The target was a putative gamma-glutamylcyclotransferase from Acetobacteraceae.

Target sequence: MLLFLYGTLLDPRVLVRQSGEPALPRRLRPARLPGYARVALRGTPYPTLVARPGTVTEGALLRAGSAAYARLAAYEGADYRLVPVRVQTGRGPMRARAWMAPRWRTG

Starting nanobody, numbered sequentially along the chain: QLQLVETGGGLVKPGGSLRLSCVVSGFIVSDHQMAWVRQAPGKELEWVSDIIPSIGKKYYADSVKGRFTISTDNAKNTLYLQMSSLKPEDTAVYYCARFEDDKPHTIAYWGQGTQVTVSS

Backbone model:
Amino acid sequence: MLLFLYGTLLDPRVLVRQSGEPALPRRLRPARLPGYARVALRGTPYPTLVARPGTVTEGALLRAGSAAYARLAAYEGADYRLVPVRVQTGRGPMRARAWMAPRWRTG
Amino acid sequence: QLQLVETGGGLVKPGGSLRLSCVVSGFIVSDHQMAWVRQAPGKELEWVSDIIPSIGKKYYADSVKGRFTISTDNAKNTLYLQMSSLKPEDTAVYYCARFEDDKPHTIAYWGQGTQVTVSS
Repeated sequence: MLLFLYGTLLDPRVLVRQSGEPALPRRLRPARLPGYARVALRGTPYPTLVARPGTVTEGALLRAGSAAYARLAAYEGADYRLVPVRVQTGRGPMRARAWMAPRWRTG
Repeated sequence: QLQLVETGGGLVKPGGSLRLSCVVSGFIVSDHQMAWVRQAPGKELEWVSDIIPSIGKKYYADSVKGRFTISTDNAKNTLYLQMSSLKPEDTAVYYCARFEDDKPHTIAYWGQGTQVTVSS
């Protein structure tokens, strides 16, 4: 599973703890997500993405195996859904998925 | 024991600048995702900026992009928010916060806040 990370999972300590895989932070690769803005859930500092033409969100790509993915999905919880996205990398565009909360939860 | 202490707030005219500091004790500031949030009277908390110091990623609310800069100084164990081109809409209590490592959507620790007032 190729994941675009832009929030708390970018922190290497959180990524290791929540994935159960100490090697994962070394596999993060820089990526940019055009057409999305990083915003906070209303009333909190926690991030999500909203579609917004003309914007770019910086983050990282992670290829997660099935066990790591299952643990990361449990960490993200029911408030976030995986959404297909197209990211830009140093090696060109790639298809990935990003966890996003419902748009109505944003400001 | 863990503490976050914000300083540097005050009264400033529109167009002015302030630098907020958050001195951290009980943990290493660069080991955690850190944030600045603010609350204007009668309003909900508003996220302003966050930083993941270990990888150098910084994020800003659209309302402050280009005007505010978040940073850390590991030698002083301090988080900063450099604010410039201040507007009356920036008037708020500003809080330094640390994200919870084990629970999503939970801030582990908050400071007491520092008042920023932008007024003629």

All structures and binding outcomes here were predicted by computation, and none was measured in an assay.

The first mutant, H32Y/F99P, was predicted to impair binding relative to the starting design. In the binder's CDR3, Phe99 had rested against the target's Thr8, Pro45 and Tyr46, while His32 in CDR1 only grazed target Asp11 and Arg13. The mutant could not be placed reliably on the target. Proline removes an aromatic ring and constrains the backbone, which made it a plausible cause, although the substitutions were not separated.

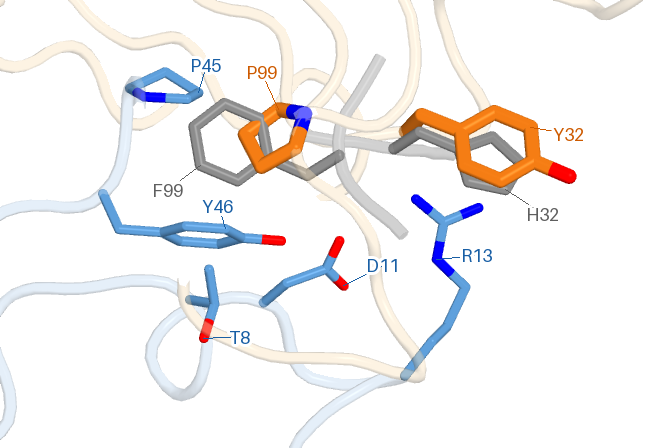
F99P and H32Y near target Thr8, Asp11, Arg13, Pro45 and Tyr46, with old side chains in gray, new ones in orange and target residues in blue. In every panel, a dashed line is a polar contact in that particular model; the text goes by what most predictions agree on, which may be fewer bonds.

For D31Y/P104M, predicted affinity was lower than at the start. Binder Asp31 in CDR1 had lain against target Arg13 and made a backbone hydrogen bond to it, and Pro104 in CDR3 had touched target Tyr75. Both replacements added bulk, but with no dependable model of the complex, neither could be singled out.

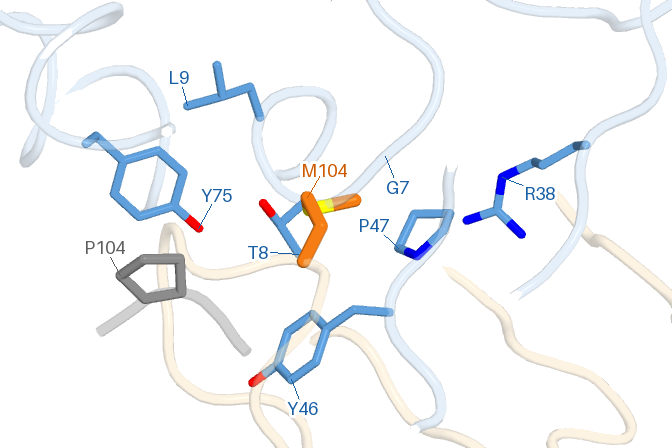
P104M laid onto the earlier design's pose, with target Tyr75, Tyr46 and neighbouring residues.

D102Q/H105I, both in CDR3, also lowered predicted affinity. The binder's His105 had sat against target Leu41 and Tyr80, whereas Asp102 made only glancing contact with target Arg17 and Gln18. A branched aliphatic group may have fitted less well than the flat imidazole, but the mutant's binding mode was too uncertain to tell.

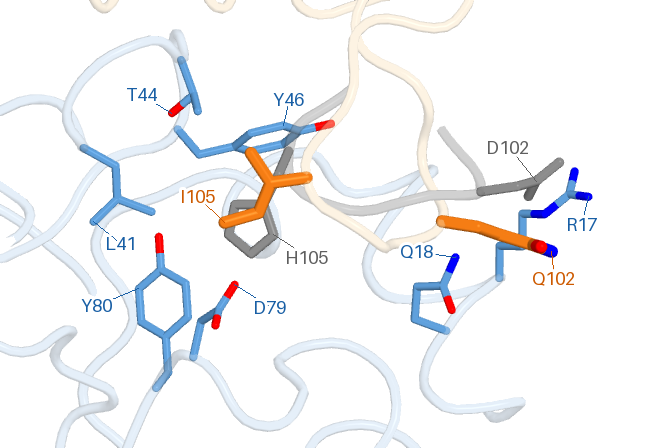
H105I and D102Q with target Arg17, Gln18, Leu41 and Tyr80.

The single CDR2 substitution Y59E was predicted to impair binding. Binder Tyr59 had lain across the target's Leu10, Arg38 and Glu58 and hydrogen-bonded to the backbone of that glutamate. No convincing complex emerged for the mutant. A carboxylate might have seemed suitable beside an arginine, but it probably could not replace a broad ring with a hydrogen-bond donor at its tip.

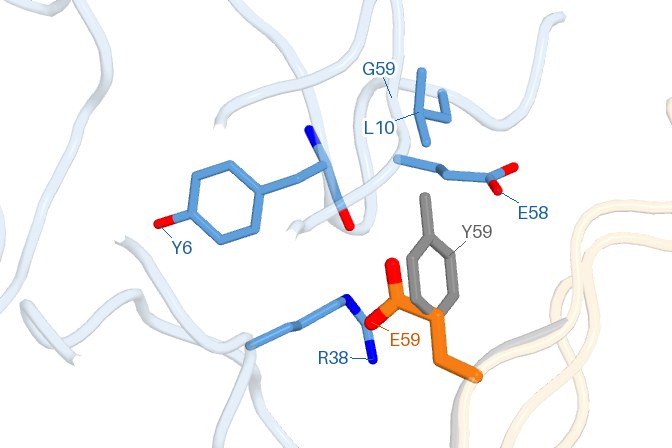
Y59E superimposed on the earlier design's pose, beside target Leu10, Arg38 and Glu58.

With F99L, predicted affinity again fell below that of the starting design. Leucine kept this binder position hydrophobic, yet the model no longer settled on an orientation. Since nothing else had changed, the result suggested that the target patch of Thr8, Pro45 and Tyr46 preferred the size and flat face of phenylalanine.

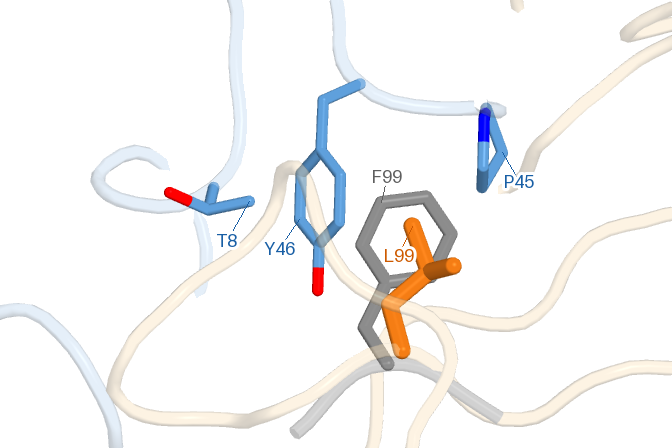
F99L laid onto the earlier design's pose, with target Thr8, Pro45 and Tyr46.

I55A/D102S was likewise predicted to impair binding, leaving the starting design as the incumbent. Ile55 in CDR2 had covered target Leu10 and Pro12, and alanine offered much less nonpolar surface for that job. Serine removed the binder's negative charge near target Arg17 and Gln18. The lost hydrophobic cover seemed the likelier cause, although there was no trustworthy structure to check this against.

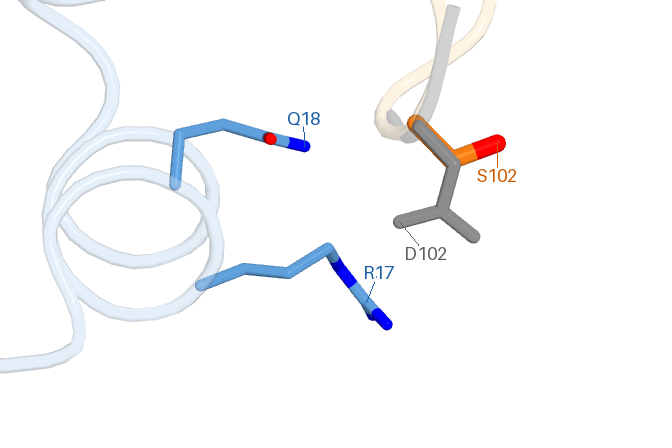
D102S beside target Arg17 and Gln18.

K57I/D102G was predicted to improve binding greatly and became the incumbent. In CDR2, Lys57 had only brushed target Glu58 and Gly59, whereas Ile57 settled against Gly59, where the lack of a side chain allows a close approach. In CDR3, Gly102 remained as marginal to target Arg17 and Gln18 as the aspartate had been. Binder Gln33 and Phe99 both lost contact with target Thr8. Closer packing in CDR2 or greater backbone freedom in CDR3 could have helped, but these modest contact changes did not account for so large a gain, and the credit belonged to the pair.

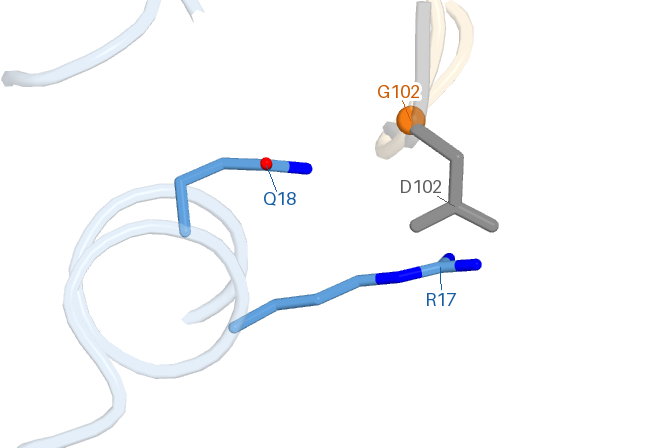
D102G beside target Arg17 and Gln18.

On that new background, P104W/H105F gave lower predicted affinity. Binder Trp104 touched target Tyr75 just as the proline had, gaining no new partner for its extra size. Binder His105, which in the incumbent nestled against target Tyr46 and Tyr80, gave way to a phenylalanine that made only a backbone hydrogen bond to Tyr46. Adding aromatic bulk to CDR3 therefore did not appear to improve its fit to this tyrosine-rich surface.

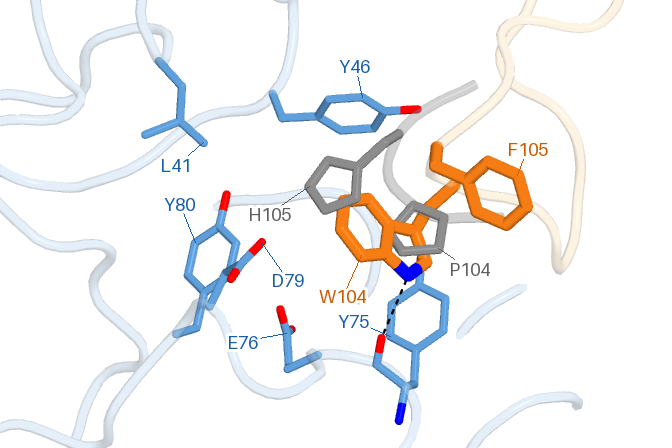
P104W and H105F with target Tyr46, Tyr75, Glu76 and Tyr80.

D101E raised predicted affinity and was carried forward. In the incumbent, Asp101 of CDR3 had sat close to target Asp11, an unfavourable pairing of like charges. Glu101 instead lay along target Val14 and Arg17. The additional methylene probably let the same charge reach a more welcoming, positive neighbourhood while adding a little nonpolar contact.

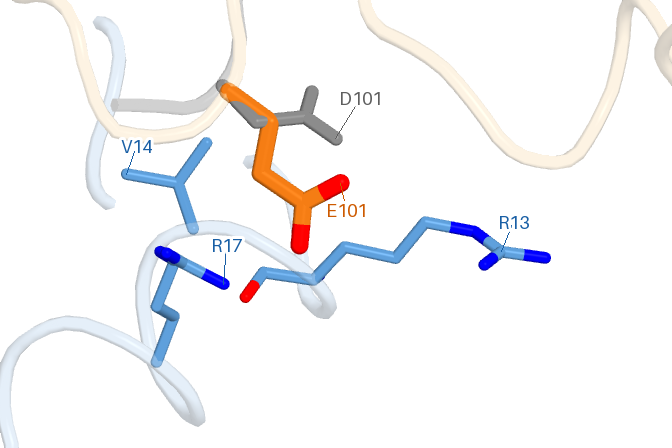
D101E with target Arg13, Val14 and Arg17.

Y59I was predicted to impair binding severely against the updated incumbent. The binder's tyrosine had been contacting target Arg38 and Glu58, with its hydrogen bond to the Glu58 backbone intact, and the mutant had no reliable docking arrangement. Isoleucine is shorter and has no hydroxyl, so hydrophobicity alone seemed insufficient here.

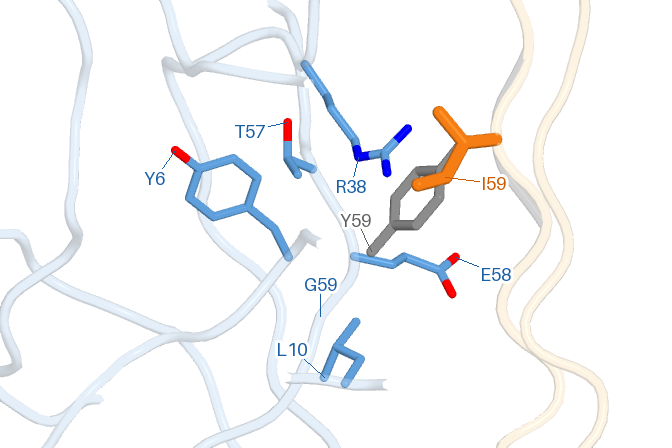
Y59I superimposed on the earlier design's pose, near target Leu10, Arg38 and Glu58.

Predicted affinity was much lower for D50A. Asp50 in CDR2 had formed a salt bridge with target Arg38, while alanine made no persistent contact. The effects spread through the binder: framework Trp47 came away from target Ala40 and Pro45, and Gln33 exchanged a hydrogen bond with target Asp11 for one to the backbone of Thr8. New contacts from binder Val37 to target Pro45 and from binder Glu44 to target Gly107 did not compensate. The salt bridge probably helped hold the surrounding interface in register.

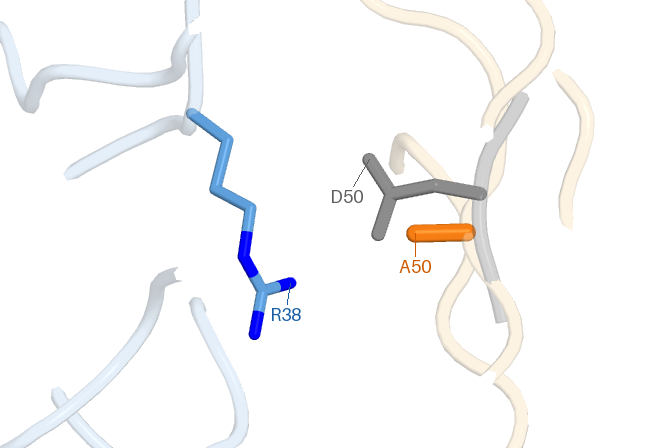
D50A opposite target Arg38.

I55P also brought a large drop in predicted affinity. Binder Ile55 had leaned on target Leu10, and proline kept no stable contact there. Further off, binder Asp31 lost its salt bridge to target Arg13, which instead paired with binder Glu101 and hydrogen-bonded to binder His32. Glu101 also ended up near the like charge of target Asp11. Both the missing hydrophobic contact and this rearrangement may have contributed.

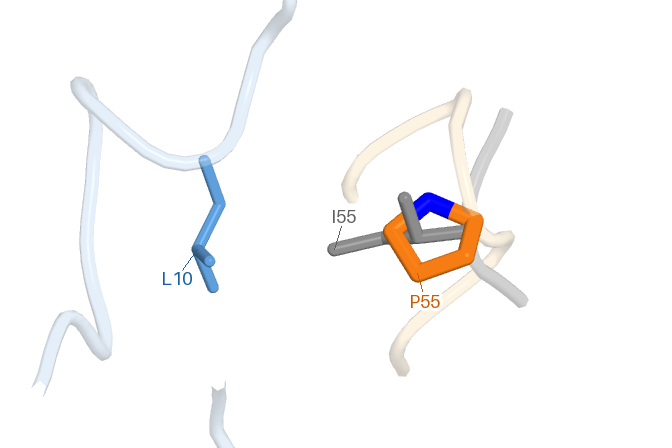
I55P next to target Leu10.

The double mutant Y59H/I107P was predicted to impair binding heavily. Histidine retained a ring at binder position 59 but lacked tyrosine's reach toward the backbone of target Glu58. In CDR3, Ile107 had contacted target Pro45 and made a backbone hydrogen bond to Tyr46, an arrangement that proline, with no amide hydrogen, could disrupt. The complex was not modelled with confidence, and either substitution might have been responsible.

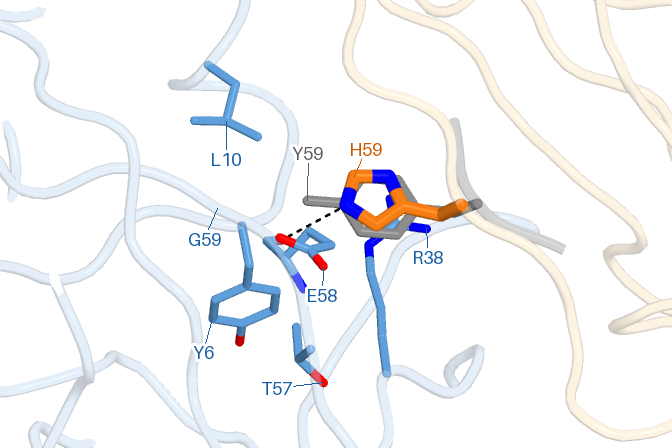
Y59H with target Leu10, Arg38 and Glu58.

Y59K left predicted affinity far below the incumbent's. Lysine could in principle have paired with target Glu58, but it also brought positive charge toward target Arg38, and no well-defined complex resulted. With acidic, aliphatic and basic replacements all faring poorly, the simplest reading was that this binder position depended on tyrosine's particular combination of ring and hydroxyl.

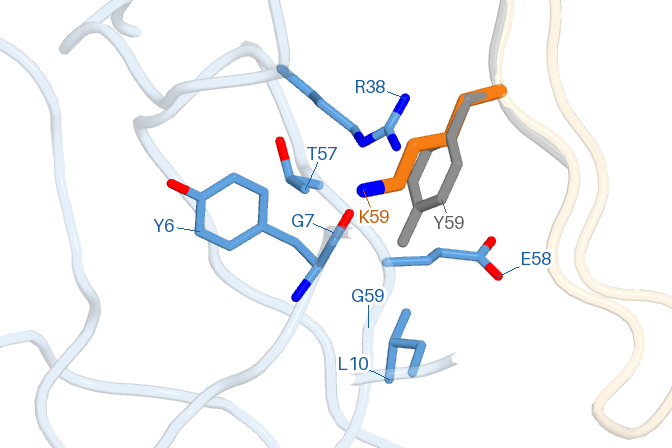
Y59K laid onto the earlier design's pose, among target Leu10, Arg38 and Glu58.

D50Q/F99Q sharply lowered predicted affinity. One glutamine removed the binder's charge opposite target Arg38, and the other put a flexible polar amide where a ring had met target Thr8, Pro45 and Tyr46. The new contacts could not be established, but the outcome agreed with the earlier single substitutions at both positions.

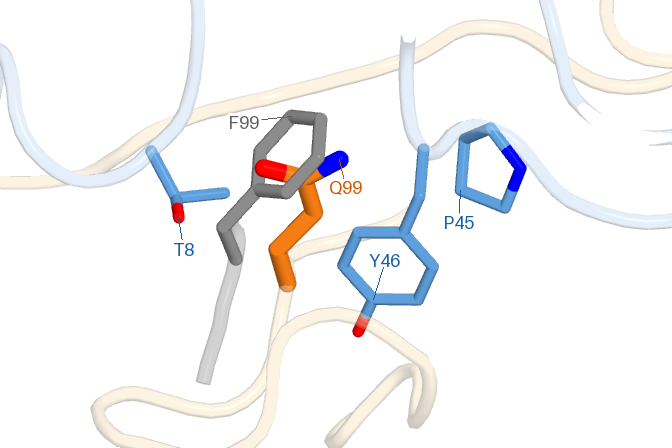
F99Q with target Thr8, Pro45 and Tyr46.

F99I on its own was predicted to impair binding greatly. The incumbent's Phe99 had contacted target Thr8, Pro45 and Tyr46, and isoleucine, like leucine before it, left the binder without a credible placement. Aromatic rings stack well against proline and tyrosine, which may be why neither aliphatic side chain could stand in.

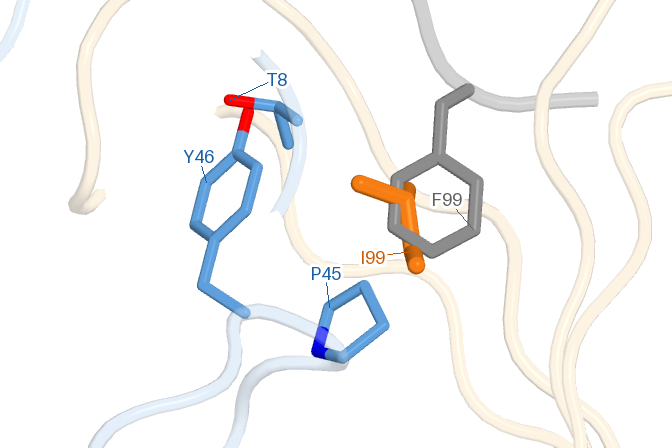
F99I with target Thr8, Pro45 and Tyr46.

Predicted affinity was higher for H32Y/P104K, which became the incumbent. Binder Pro104 had touched only target Tyr75, but Lys104 extended among Tyr46, Tyr75 and Tyr80 and formed a salt bridge with target Glu76. Lysine seemed well suited to this site, offering methylenes to the aromatic rings and a terminal charge to the acid, a charge that methionine and tryptophan had lacked. Binder Tyr32 only skimmed target Asp11. The contacts thus pointed to Lys104, although no mutant isolated its contribution.

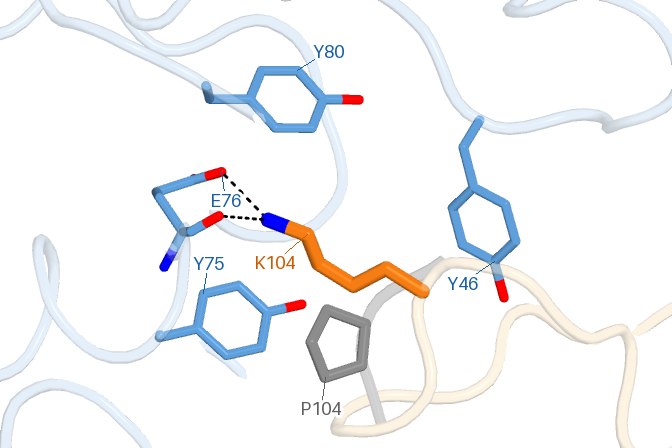
P104K among target Tyr46, Tyr75, Glu76 and Tyr80.

I52H/S54I, both in CDR2, was predicted to impair binding substantially. Binder Ile52 had rested against target Leu10 and Asp11, whereas histidine met Gly7 and Leu10. Binder position 54 touched target Pro12 as either serine or isoleucine. Over in CDR3, Glu100 lost its backbone hydrogen bond to target Tyr46, and His105 lost its hydrogen bond to target Asp79. Reshaping CDR2 may have shifted the binder enough to loosen these distant contacts.

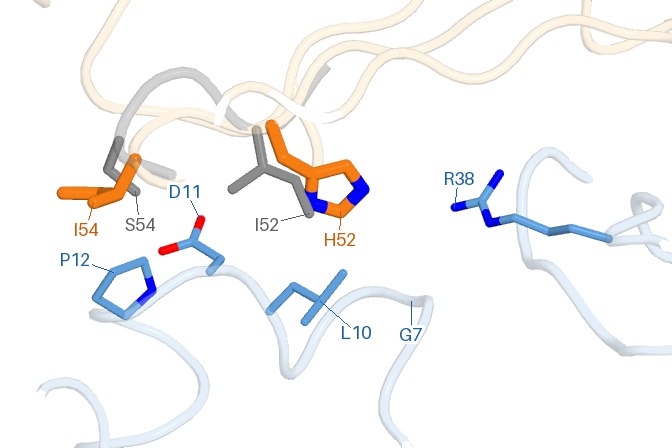
I52H and S54I with target Gly7, Leu10, Asp11 and Pro12.

The best design overall therefore carried H32Y/K57I/D101E/D102G/P104K. Its predicted affinity was far higher than that of the starting nanobody, and its interface was modelled with confidence.

Final sequence: QLQLVETGGGLVKPGGSLRLSCVVSGFIVSDYQMAWVRQAPGKELEWVSDIIPSIGIKYYADSVKGRFTISTDNAKNTLYLQMSSLKPEDTAVYYCARFEEGKKHTIAYWGQGTQVTVSS

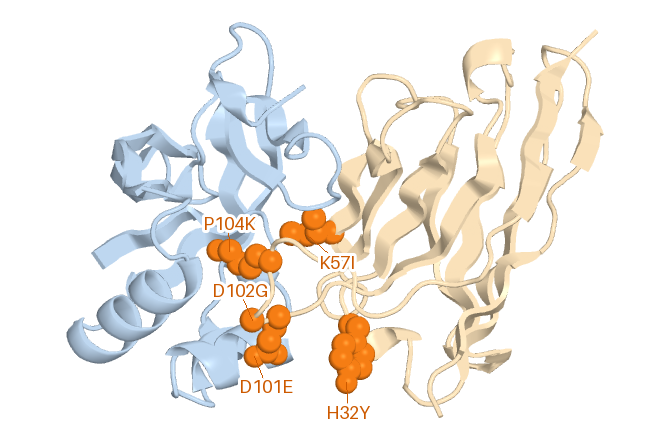
The whole final complex, with the target in pale blue, the binder in pale orange and side chains that differ from the start as orange spheres.

For this target, the predictions favoured a binder anchored by an acid at position 50 opposite target Arg38, a tyrosine at 59 reaching the backbone of target Glu58, and a phenylalanine at 99 against target Pro45 and Tyr46. They also favoured isoleucines at binder positions 52 and 55 over target Leu10, with firmer evidence for 55. Around this core, framework Trp47 lay against target Ala40 and Pro45, and framework Asp62 paired with target Arg52, although neither binder residue was varied.

In CDR3, the preference was for long charged side chains matched to their surroundings: glutamate at 101, which in the final model formed a salt bridge with target Arg17 and a hydrogen bond to Gln18, and lysine at 104, reaching past the target's tyrosines to Glu76. That lysine was supported only together with binder Tyr32, just as binder Ile57 and Gly102 were supported only as a pair. The predictions argued against neutralising binder Asp50, replacing the aromatic residues at 59 or 99, introducing proline at contacting loop positions, and loading positions 104 and 105 together with larger aromatic rings.